# A minibinder against a ketosteroid isomerase-like protein

The target is a ketosteroid isomerase-like protein from Alphaproteobacteria.

Target sequence: MTGKELAEAVFGRVDAMKPEAFAELLTEDGSFTFGNFPAAVGREAAAQAVSDFFAGIDGISHDIQDVWESGDTVIVKLGVTYDRKDGQSITLPCANIWTCRDGKIADYRIYMDVNPVFA

Starting binder sequence: SEIRRRVEELVYLLRGMGPAEMYFAFRAVLTARGVKNRSSEFIADIQELIRLINRAQQDGSEAALEEAVEFVESQSEKLRELVRLAVEELREQQ

Co-folded model of the target and the binder:
Amino acid sequence: MTGKELAEAVFGRVDAMKPEAFAELLTEDGSFTFGNFPAAVGREAAAQAVSDFFAGIDGISHDIQDVWESGDTVIVKLGVTYDRKDGQSITLPCANIWTCRDGKIADYRIYMDVNPVFA
Amino acid sequence: SEIRRRVEELVYLLRGMGPAEMYFAFRAVLTARGVKNRSSEFIADIQELIRLINRAQQDGSEAALEEAVEFVESQSEKLRELVRLAVEELREQQ
Repeated sequence: MTGKELAEAVFGRVDAMKPEAFAELLTEDGSFTFGNFPAAVGREAAAQAVSDFFAGIDGISHDIQDVWESGDTVIVKLGVTYDRKDGQSITLPCANIWTCRDGKIADYRIYMDVNPVFA
Repeated sequence: SEIRRRVEELVYLLRGMGPAEMYFAFRAVLTARGVKNRSSEFIADIQELIRLINRAQQDGSEAALEEAVEFVESQSEKLRELVRLAVEELREQQ
């Protein structure tokens, strides 16, 4: 599975708002880290973190702009559209950096300024 | 009131945080205290509380703080419990 195919699988599951299906793409001990915040470690914790975030929005959509691979590392450049509960939709730039192991994501990192989603 | 004191302390303990930082701080409190039942209504209440705290910090006025207090008083027991737990947990990080 190429990095691009993996990114399509990841964001297909996230855009469908299926947190357990997303977490299956992580290793059992995989970490999910948003910016400077503490990692959610393990599939259950990662699924919970994603599920909690979904509870505060009406929809999410990822536009995959570029994918790079180097060894076990995948880097994804994204535009992410959030449908806020107040009826507004906003699109923000985002990067993901993943370290993969055995065809799964062992370290999932998100880099973006998400403050406008909470404002 | 006790709720007012807790909200005042919470505003102080969250000083210097942007809204996203506040969101993740509340998430960490929920995780640390084993709170698992997180309905979309409860998450929306957390997001509204963050908005009100952010305004209270920006304004510095008694009116902005009172709005946050009134929201916590009127909204739900689960939100009032979160405020109590957050004060306790965030104090330990000072």

All structures and changes in binding described here are computed predictions, not measurements.

## Helix 3 near the target's Lys85

The first trial puts aspartate in place of the binder's Ala44, and the design ranks better. Alanine has no steady contact, whereas aspartate just reaches the target's Lys85, whose positive charge plausibly suits it. The binder's Tyr23 also gains a hydrogen bond to the backbone of target Gly56, though its Arg38 loses a salt bridge to target Asp52. This variant becomes the current lead.

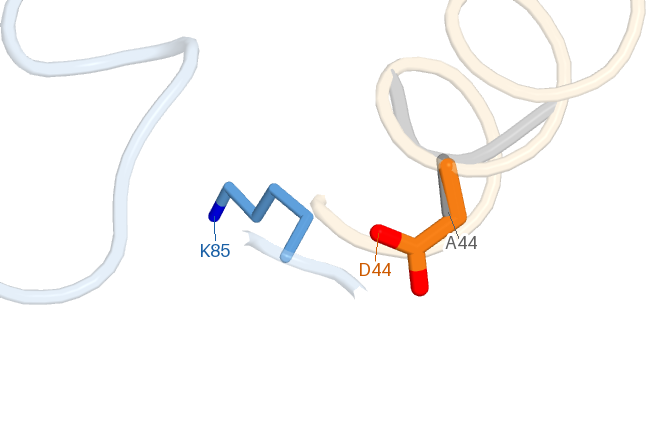
Aspartate (orange) in place of Ala44 (gray) near the target's Lys85 (blue), with the old binder laid onto the new pose. The close-ups each come from a single predicted structure, whose polar contacts are dashed; a bond that most other predictions lack is treated as absent in the text.

## The face of helix 2

The next trial combines glutamine in place of Gly18, arginine in place of Glu21, leucine in place of Arg27 and tyrosine in place of Asp44. It ranks far worse. In the lead, Gly18 grazes the target's Asn115, Glu21 rests against its Phe37 and Arg27 forms a salt bridge with its Asp52. The variant cannot be placed reliably on the target, and no single mutation can be blamed.

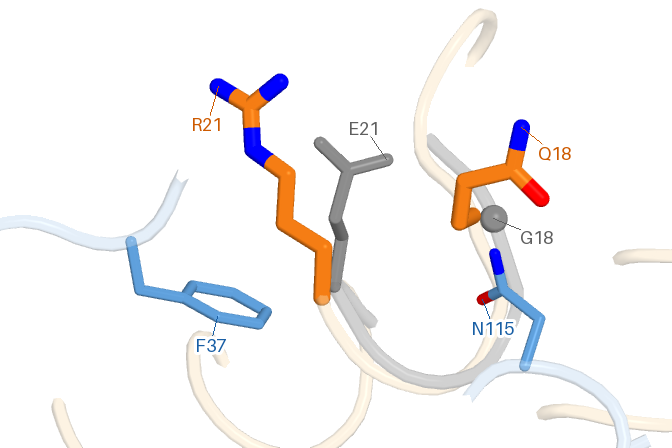
Arginine in place of Glu21 and glutamine in place of Gly18, laid onto the lead's pose near target Phe37 and Asn115.

Histidine in place of both Ala20 and Phe24, with isoleucine in place of Tyr23 and valine in place of Arg27, is predicted to destabilize the complex greatly. The binding mode becomes uncertain. The lead's Ala20 nestles against target Asn115 and Phe118, with its backbone hydrogen-bonded to Asn115, so histidine may be too bulky there. Both neighboring aromatic residues change too, leaving the cause open.

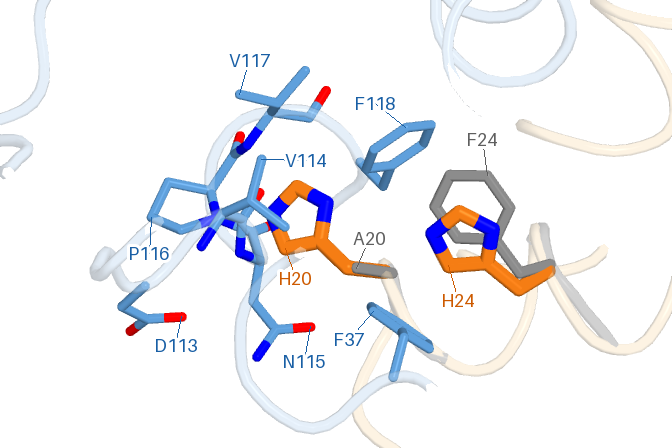
Histidines in place of Phe24 and Ala20, laid onto the lead's pose near target Phe37, Asn115 and Phe118.

Serine in place of Phe24, on its own, ranks far worse. The phenylalanine lies against the target's Phe37, Asp52 and Phe53, and without it no dependable pose emerges. A small polar side chain presumably cannot cover this largely aromatic patch.

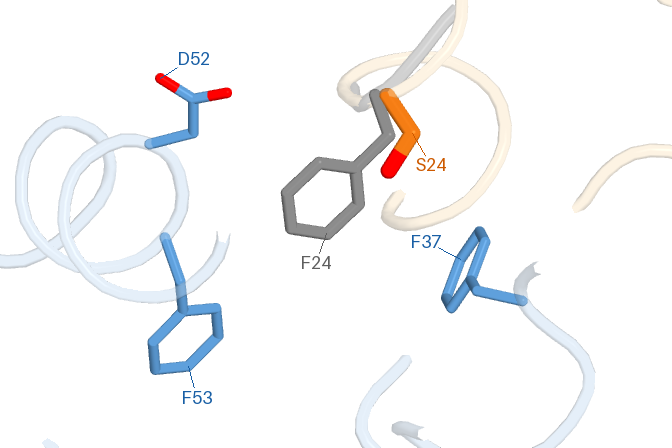
Serine in place of Phe24, laid onto the lead's pose beside target Phe37, Asp52 and Phe53.

With arginine in place of Tyr23, the prediction is a much less stable complex. Tyrosine hydrogen-bonds to the backbone of target Asp52 and Gly56 while leaning on Gly56 and Phe118. Arginine can donate hydrogen bonds too, but probably cannot reproduce the fit of a rigid ring tipped with a hydroxyl, and its pose is unresolved.

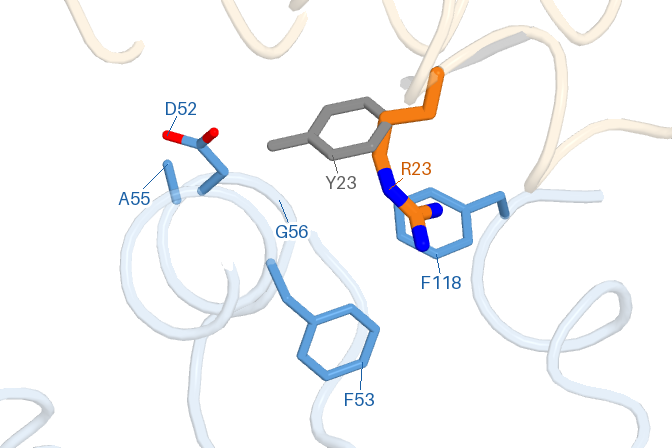
Arginine in place of Tyr23, laid onto the lead's pose near target Asp52, Gly56 and Phe118.

## Near the target's Arg84 and Phe53

Glutamate in place of the binder's Arg51 ranks far worse. The arginine touches the target's Ala119 and sits near the like charge of its Arg84, so reversing the charge might seem helpful, yet no reliable pose results. The nearby target Asp86 could repel glutamate, but the contacts do not settle the reason.

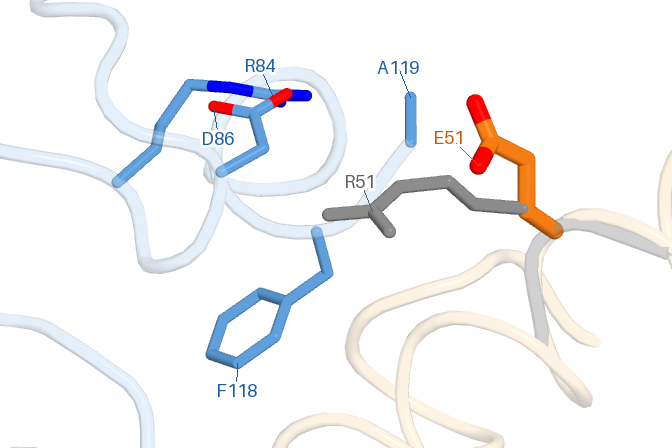
Glutamate in place of Arg51, laid onto the lead's pose near target Arg84, Asp86 and Ala119.

Methionine in place of Phe24 is predicted to destabilize the complex severely. It keeps the position hydrophobic but, like serine, leaves the binder without a convincing placement. The target's Phe37 and Phe53 seem to need the flat shape of a ring as well as a nonpolar partner.

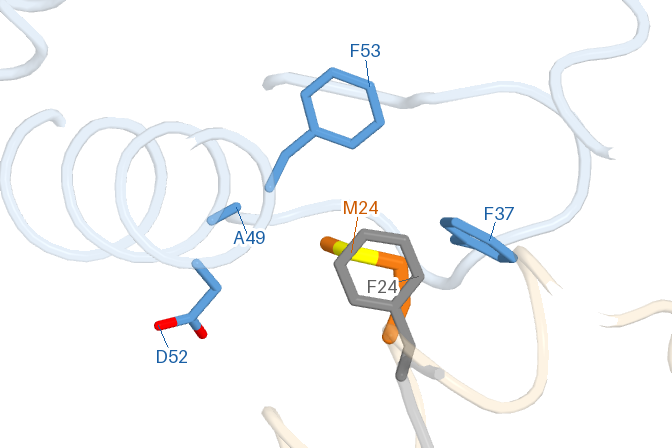
Methionine in place of Phe24, with target Phe37, Asp52 and Phe53.

## Around the target's Asp52

A trial of isoleucine in place of Arg27 ranks better and becomes the current lead. Isoleucine still touches the target's Asp52 but gives up the salt bridge, which the binder's Arg38 takes over. Binder Ile43 also regains a contact with target Ala55. Position 27 may need only to fill space, provided another residue supplies the charge.

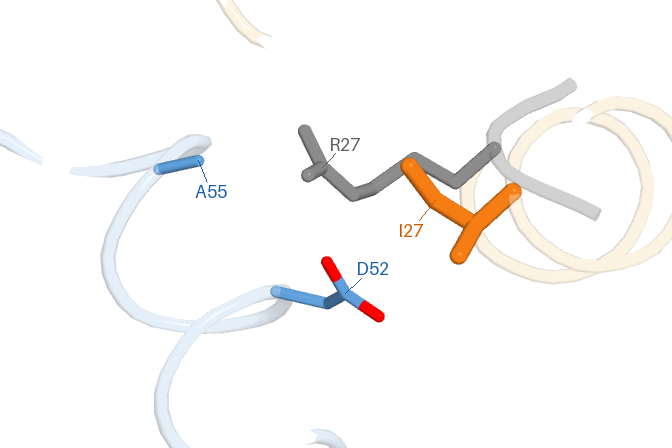
Isoleucine in place of Arg27, beside target Asp52 and Ala55.

Arginine in place of Ser39 is predicted to stabilize the complex, and it is carried forward. Serine makes no lasting contact from this loop, while the much longer arginine hydrogen-bonds to target Ser51, pairs with Asp52 and lies against Ala55. The binder's Lys36 also bridges to Asp52 as Arg38 lets go. The gain plausibly comes from reach and complementary charge.

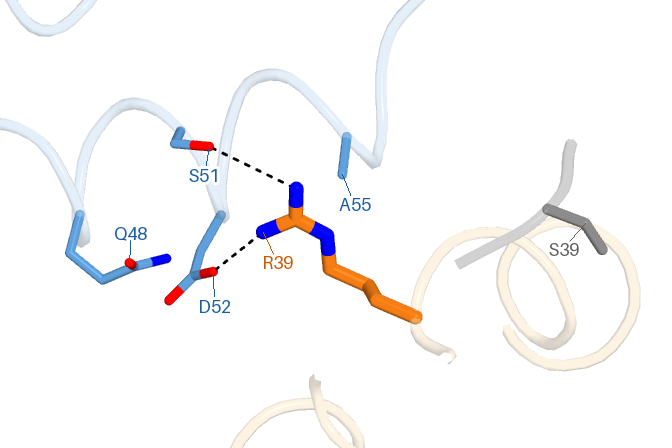
Arginine in place of Ser39 near target Ser51, Asp52 and Ala55, with the old binder laid onto the new pose.

Next come alanine in place of Lys36, glutamate in place of Arg39, valine in place of Gln47 and glutamine in place of Glu66, which together rank far worse. Positions 36 and 39 lose their hold on the target's Asp52, and Arg38 returns to it. Valine keeps glutamine's contact with target Lys85 but cannot make its hydrogen bond to the Gly56 backbone; position 66 touches nothing either way. Stripping positive charge from the loop is a likely cause, though it is not tested alone.

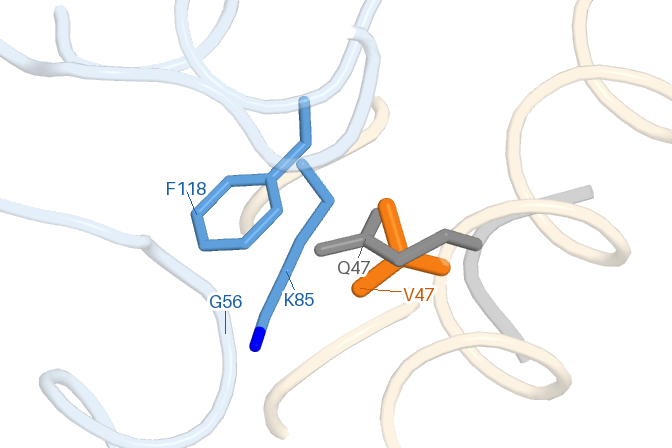
Valine in place of Gln47, near target Gly56, Lys85 and Phe118.

Arginine in place of Thr31 ranks worse. Where threonine has no steady contact, arginine reaches the target's Gln48 and forms a salt bridge with Asp52. However, the binder's Lys36 and Arg39 lose their own bridges to Asp52, and Arg39 its hydrogen bond to target Ser51. The newcomer appears to compete for an acid that already has partners, and the lead stays unchanged.

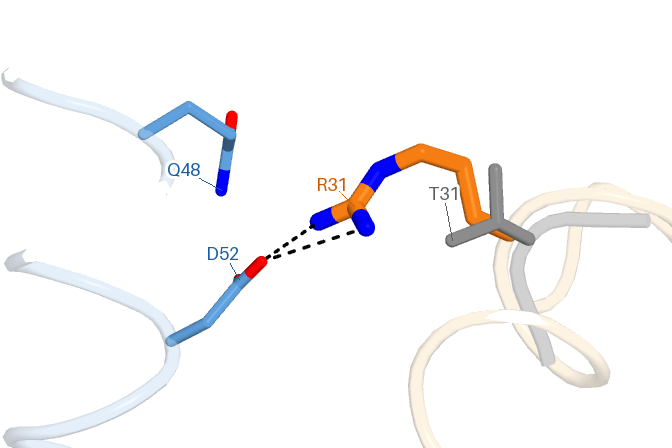
Arginine in place of Thr31, beside target Gln48 and Asp52.

## Along helix 3 and across to helix 2

Arginine in place of Gly16, valine in place of both Gln47 and Ile50, and histidine in place of Asn54 are together predicted to stabilize the complex. All four enter the current lead. Val47 trades the hydrogen bond for nonpolar contact with target Gly56 and still touches Lys85, while His54 sits more firmly against target Ala119 than asparagine does. Val50, like isoleucine, only brushes target Phe118, and position 16 stays out of contact.

Elsewhere, the binder's Asp44 forms a salt bridge with target Lys85, while its Lys36 and Arg39 release Asp52. The credit cannot be divided, but Val47 is evidently compatible with a better-ranking design.

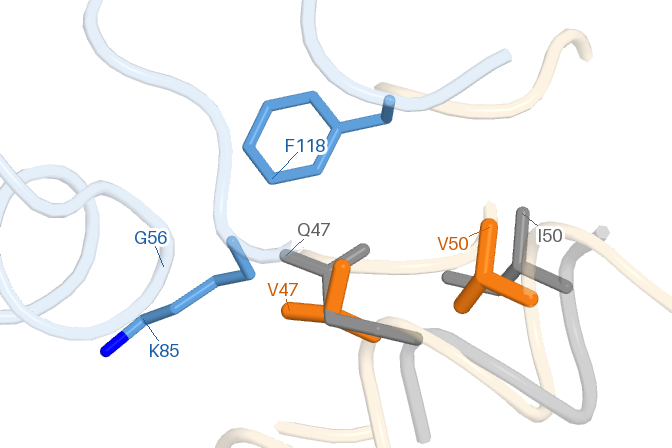
Valines in place of Gln47 and Ile50, near target Gly56, Lys85 and Phe118.

Glycine in place of Ala20, alanine in place of Phe24, tyrosine in place of Asp44 and glutamate in place of Arg51 rank far worse as a set. The model finds no trustworthy arrangement. The mutations shrink helix 2's contact face and remove the lead's salt bridges from Asp44 to target Lys85 and from Arg51 to target Asp86. Earlier single mutations make positions 24 and 51 the obvious suspects.

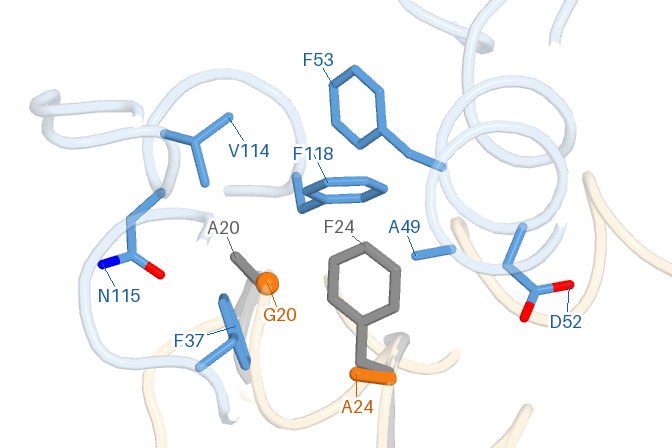
Glycine in place of Ala20 and alanine in place of Phe24, laid onto the lead's pose near target Phe37, Phe53 and Phe118.

## Position 31 and the neighboring loop

Arginine in place of Thr31, now paired with aspartate in place of the binder's Asn37, ranks better, and both mutations are kept. Arg31 again makes a salt bridge to the target's Asp52 that threonine cannot, while position 37 has no steady contact before or after. This time Lys36 and Arg39 have already left Asp52, so Arg31 may fill a vacancy instead of displacing them. An indirect contribution from Asp37 cannot be excluded.

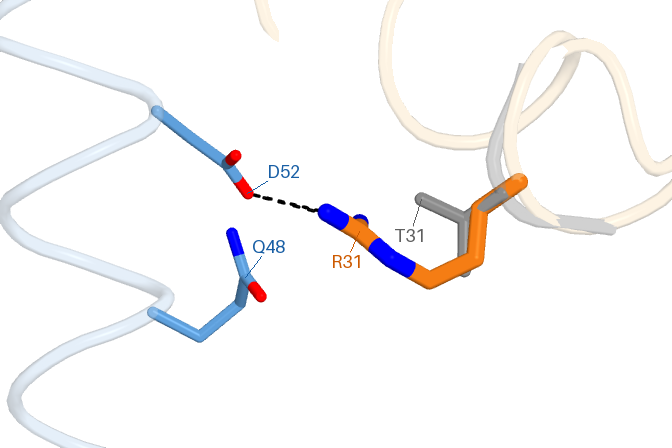
Arginine in place of Thr31, with target Gln48 and Asp52.

## Facing the target's Gly56, Asn115 and Ala119

Glutamine in place of Val47 with lysine in place of Arg51 is predicted to destabilize the complex sharply. Glutamine restores the hydrogen bond to the target's Gly56 backbone but lacks valine's contact with Lys85. Lysine, like arginine, touches target Ala119 and lies near Arg84. These modest differences do not explain so large a drop.

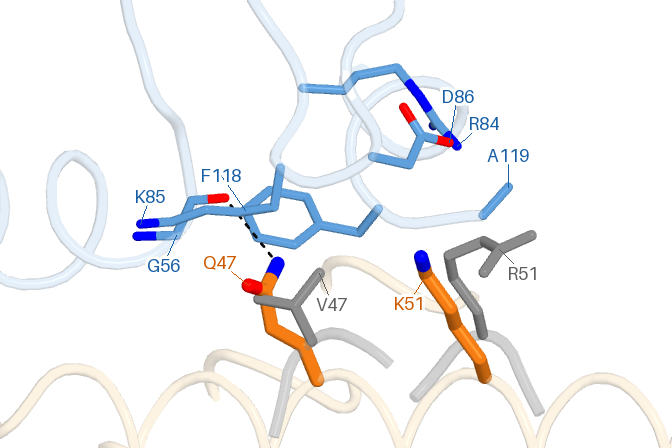
Lysine in place of Arg51 and glutamine in place of Val47, near target Gly56, Arg84, Lys85 and Ala119.

Phenylalanine in place of Ala20 and lysine in place of Glu21 give a design that ranks far worse. No clear binding mode survives. Alanine fits closely against the target's Val114, Asn115 and Phe118, where a large ring probably lacks room, but changing Glu21 beside target Phe37 could also matter.

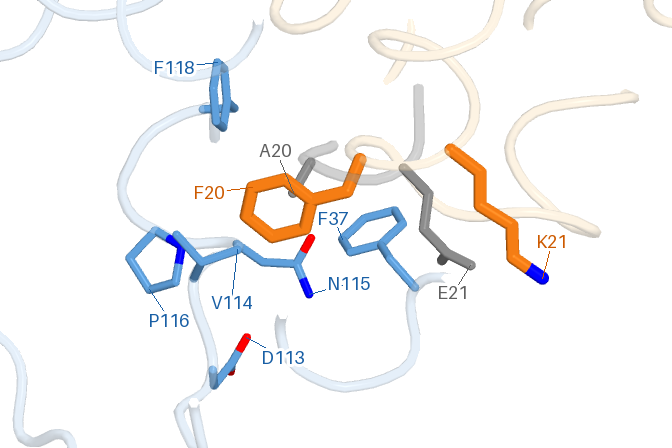
Phenylalanine in place of Ala20 and lysine in place of Glu21, laid onto the lead's pose near target Phe37, Asn115 and Phe118.

Alanine in place of Gly18, arginine in place of Pro19, valine in place of Phe24 and phenylalanine in place of Arg51 bring a large predicted destabilization. The lead's Pro19 rests against target Asn115, Phe118 and Ala119, whereas the variant's placement is too uncertain to read. Losing the Phe24 ring could be enough, although the other mutations may contribute.

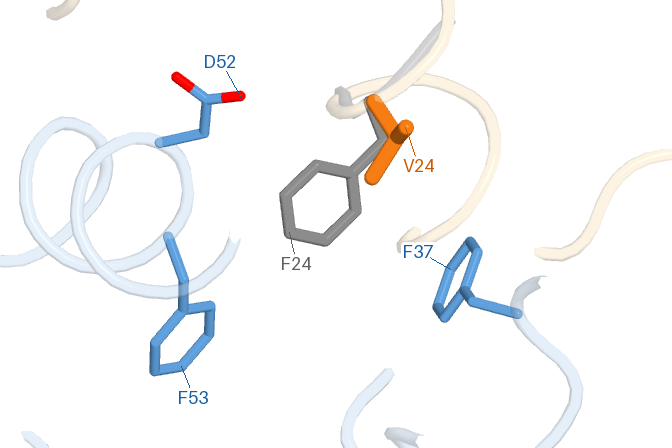
Valine in place of Phe24, laid onto the lead's pose beside target Phe37, Asp52 and Phe53.

## What this target wants from a binder

The best design overall is the lead that gains Arg31 and Asp37. It also carries Arg16, Ile27, Arg39, Asp44, Val47, Val50 and His54. It ranks far better than the start, and its interface is predicted with confidence.

Final binder sequence: SEIRRRVEELVYLLRRMGPAEMYFAFIAVLRARGVKDRRSEFIDDIVELVRLIHRAQQDGSEAALEEAVEFVESQSEKLRELVRLAVEELREQQ

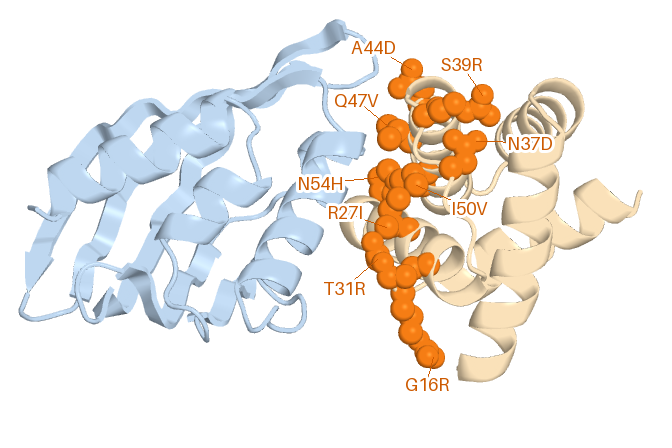
The final complex, with the target pale blue, the binder pale orange and side chains that differ from the start as orange spheres.

The predictions favor an aromatic core on the binder's helix 2: Phe24 against the target's Phe37 and Phe53, and Tyr23 against its Phe118, with hydrogen bonds to the target backbone. Compact Pro19 and Ala20 fit beside target Asn115, though neither is tested alone.

Around the target's Asp52, they favor isoleucine at binder position 27 and a positive partner for the acid, ultimately Arg31. On helix 3, they favor an acid at 44 facing target Lys85 and keeping arginine at 51. Val47 against target Gly56 and His54 against target Ala119 belong to the favored combination, without individual proof.

The predictions argue against giving up either aromatic ring, reversing the charge at 51 or adding a competitor for Asp52 when it already has partners. More tentatively, they also disfavor bulky side chains at position 20.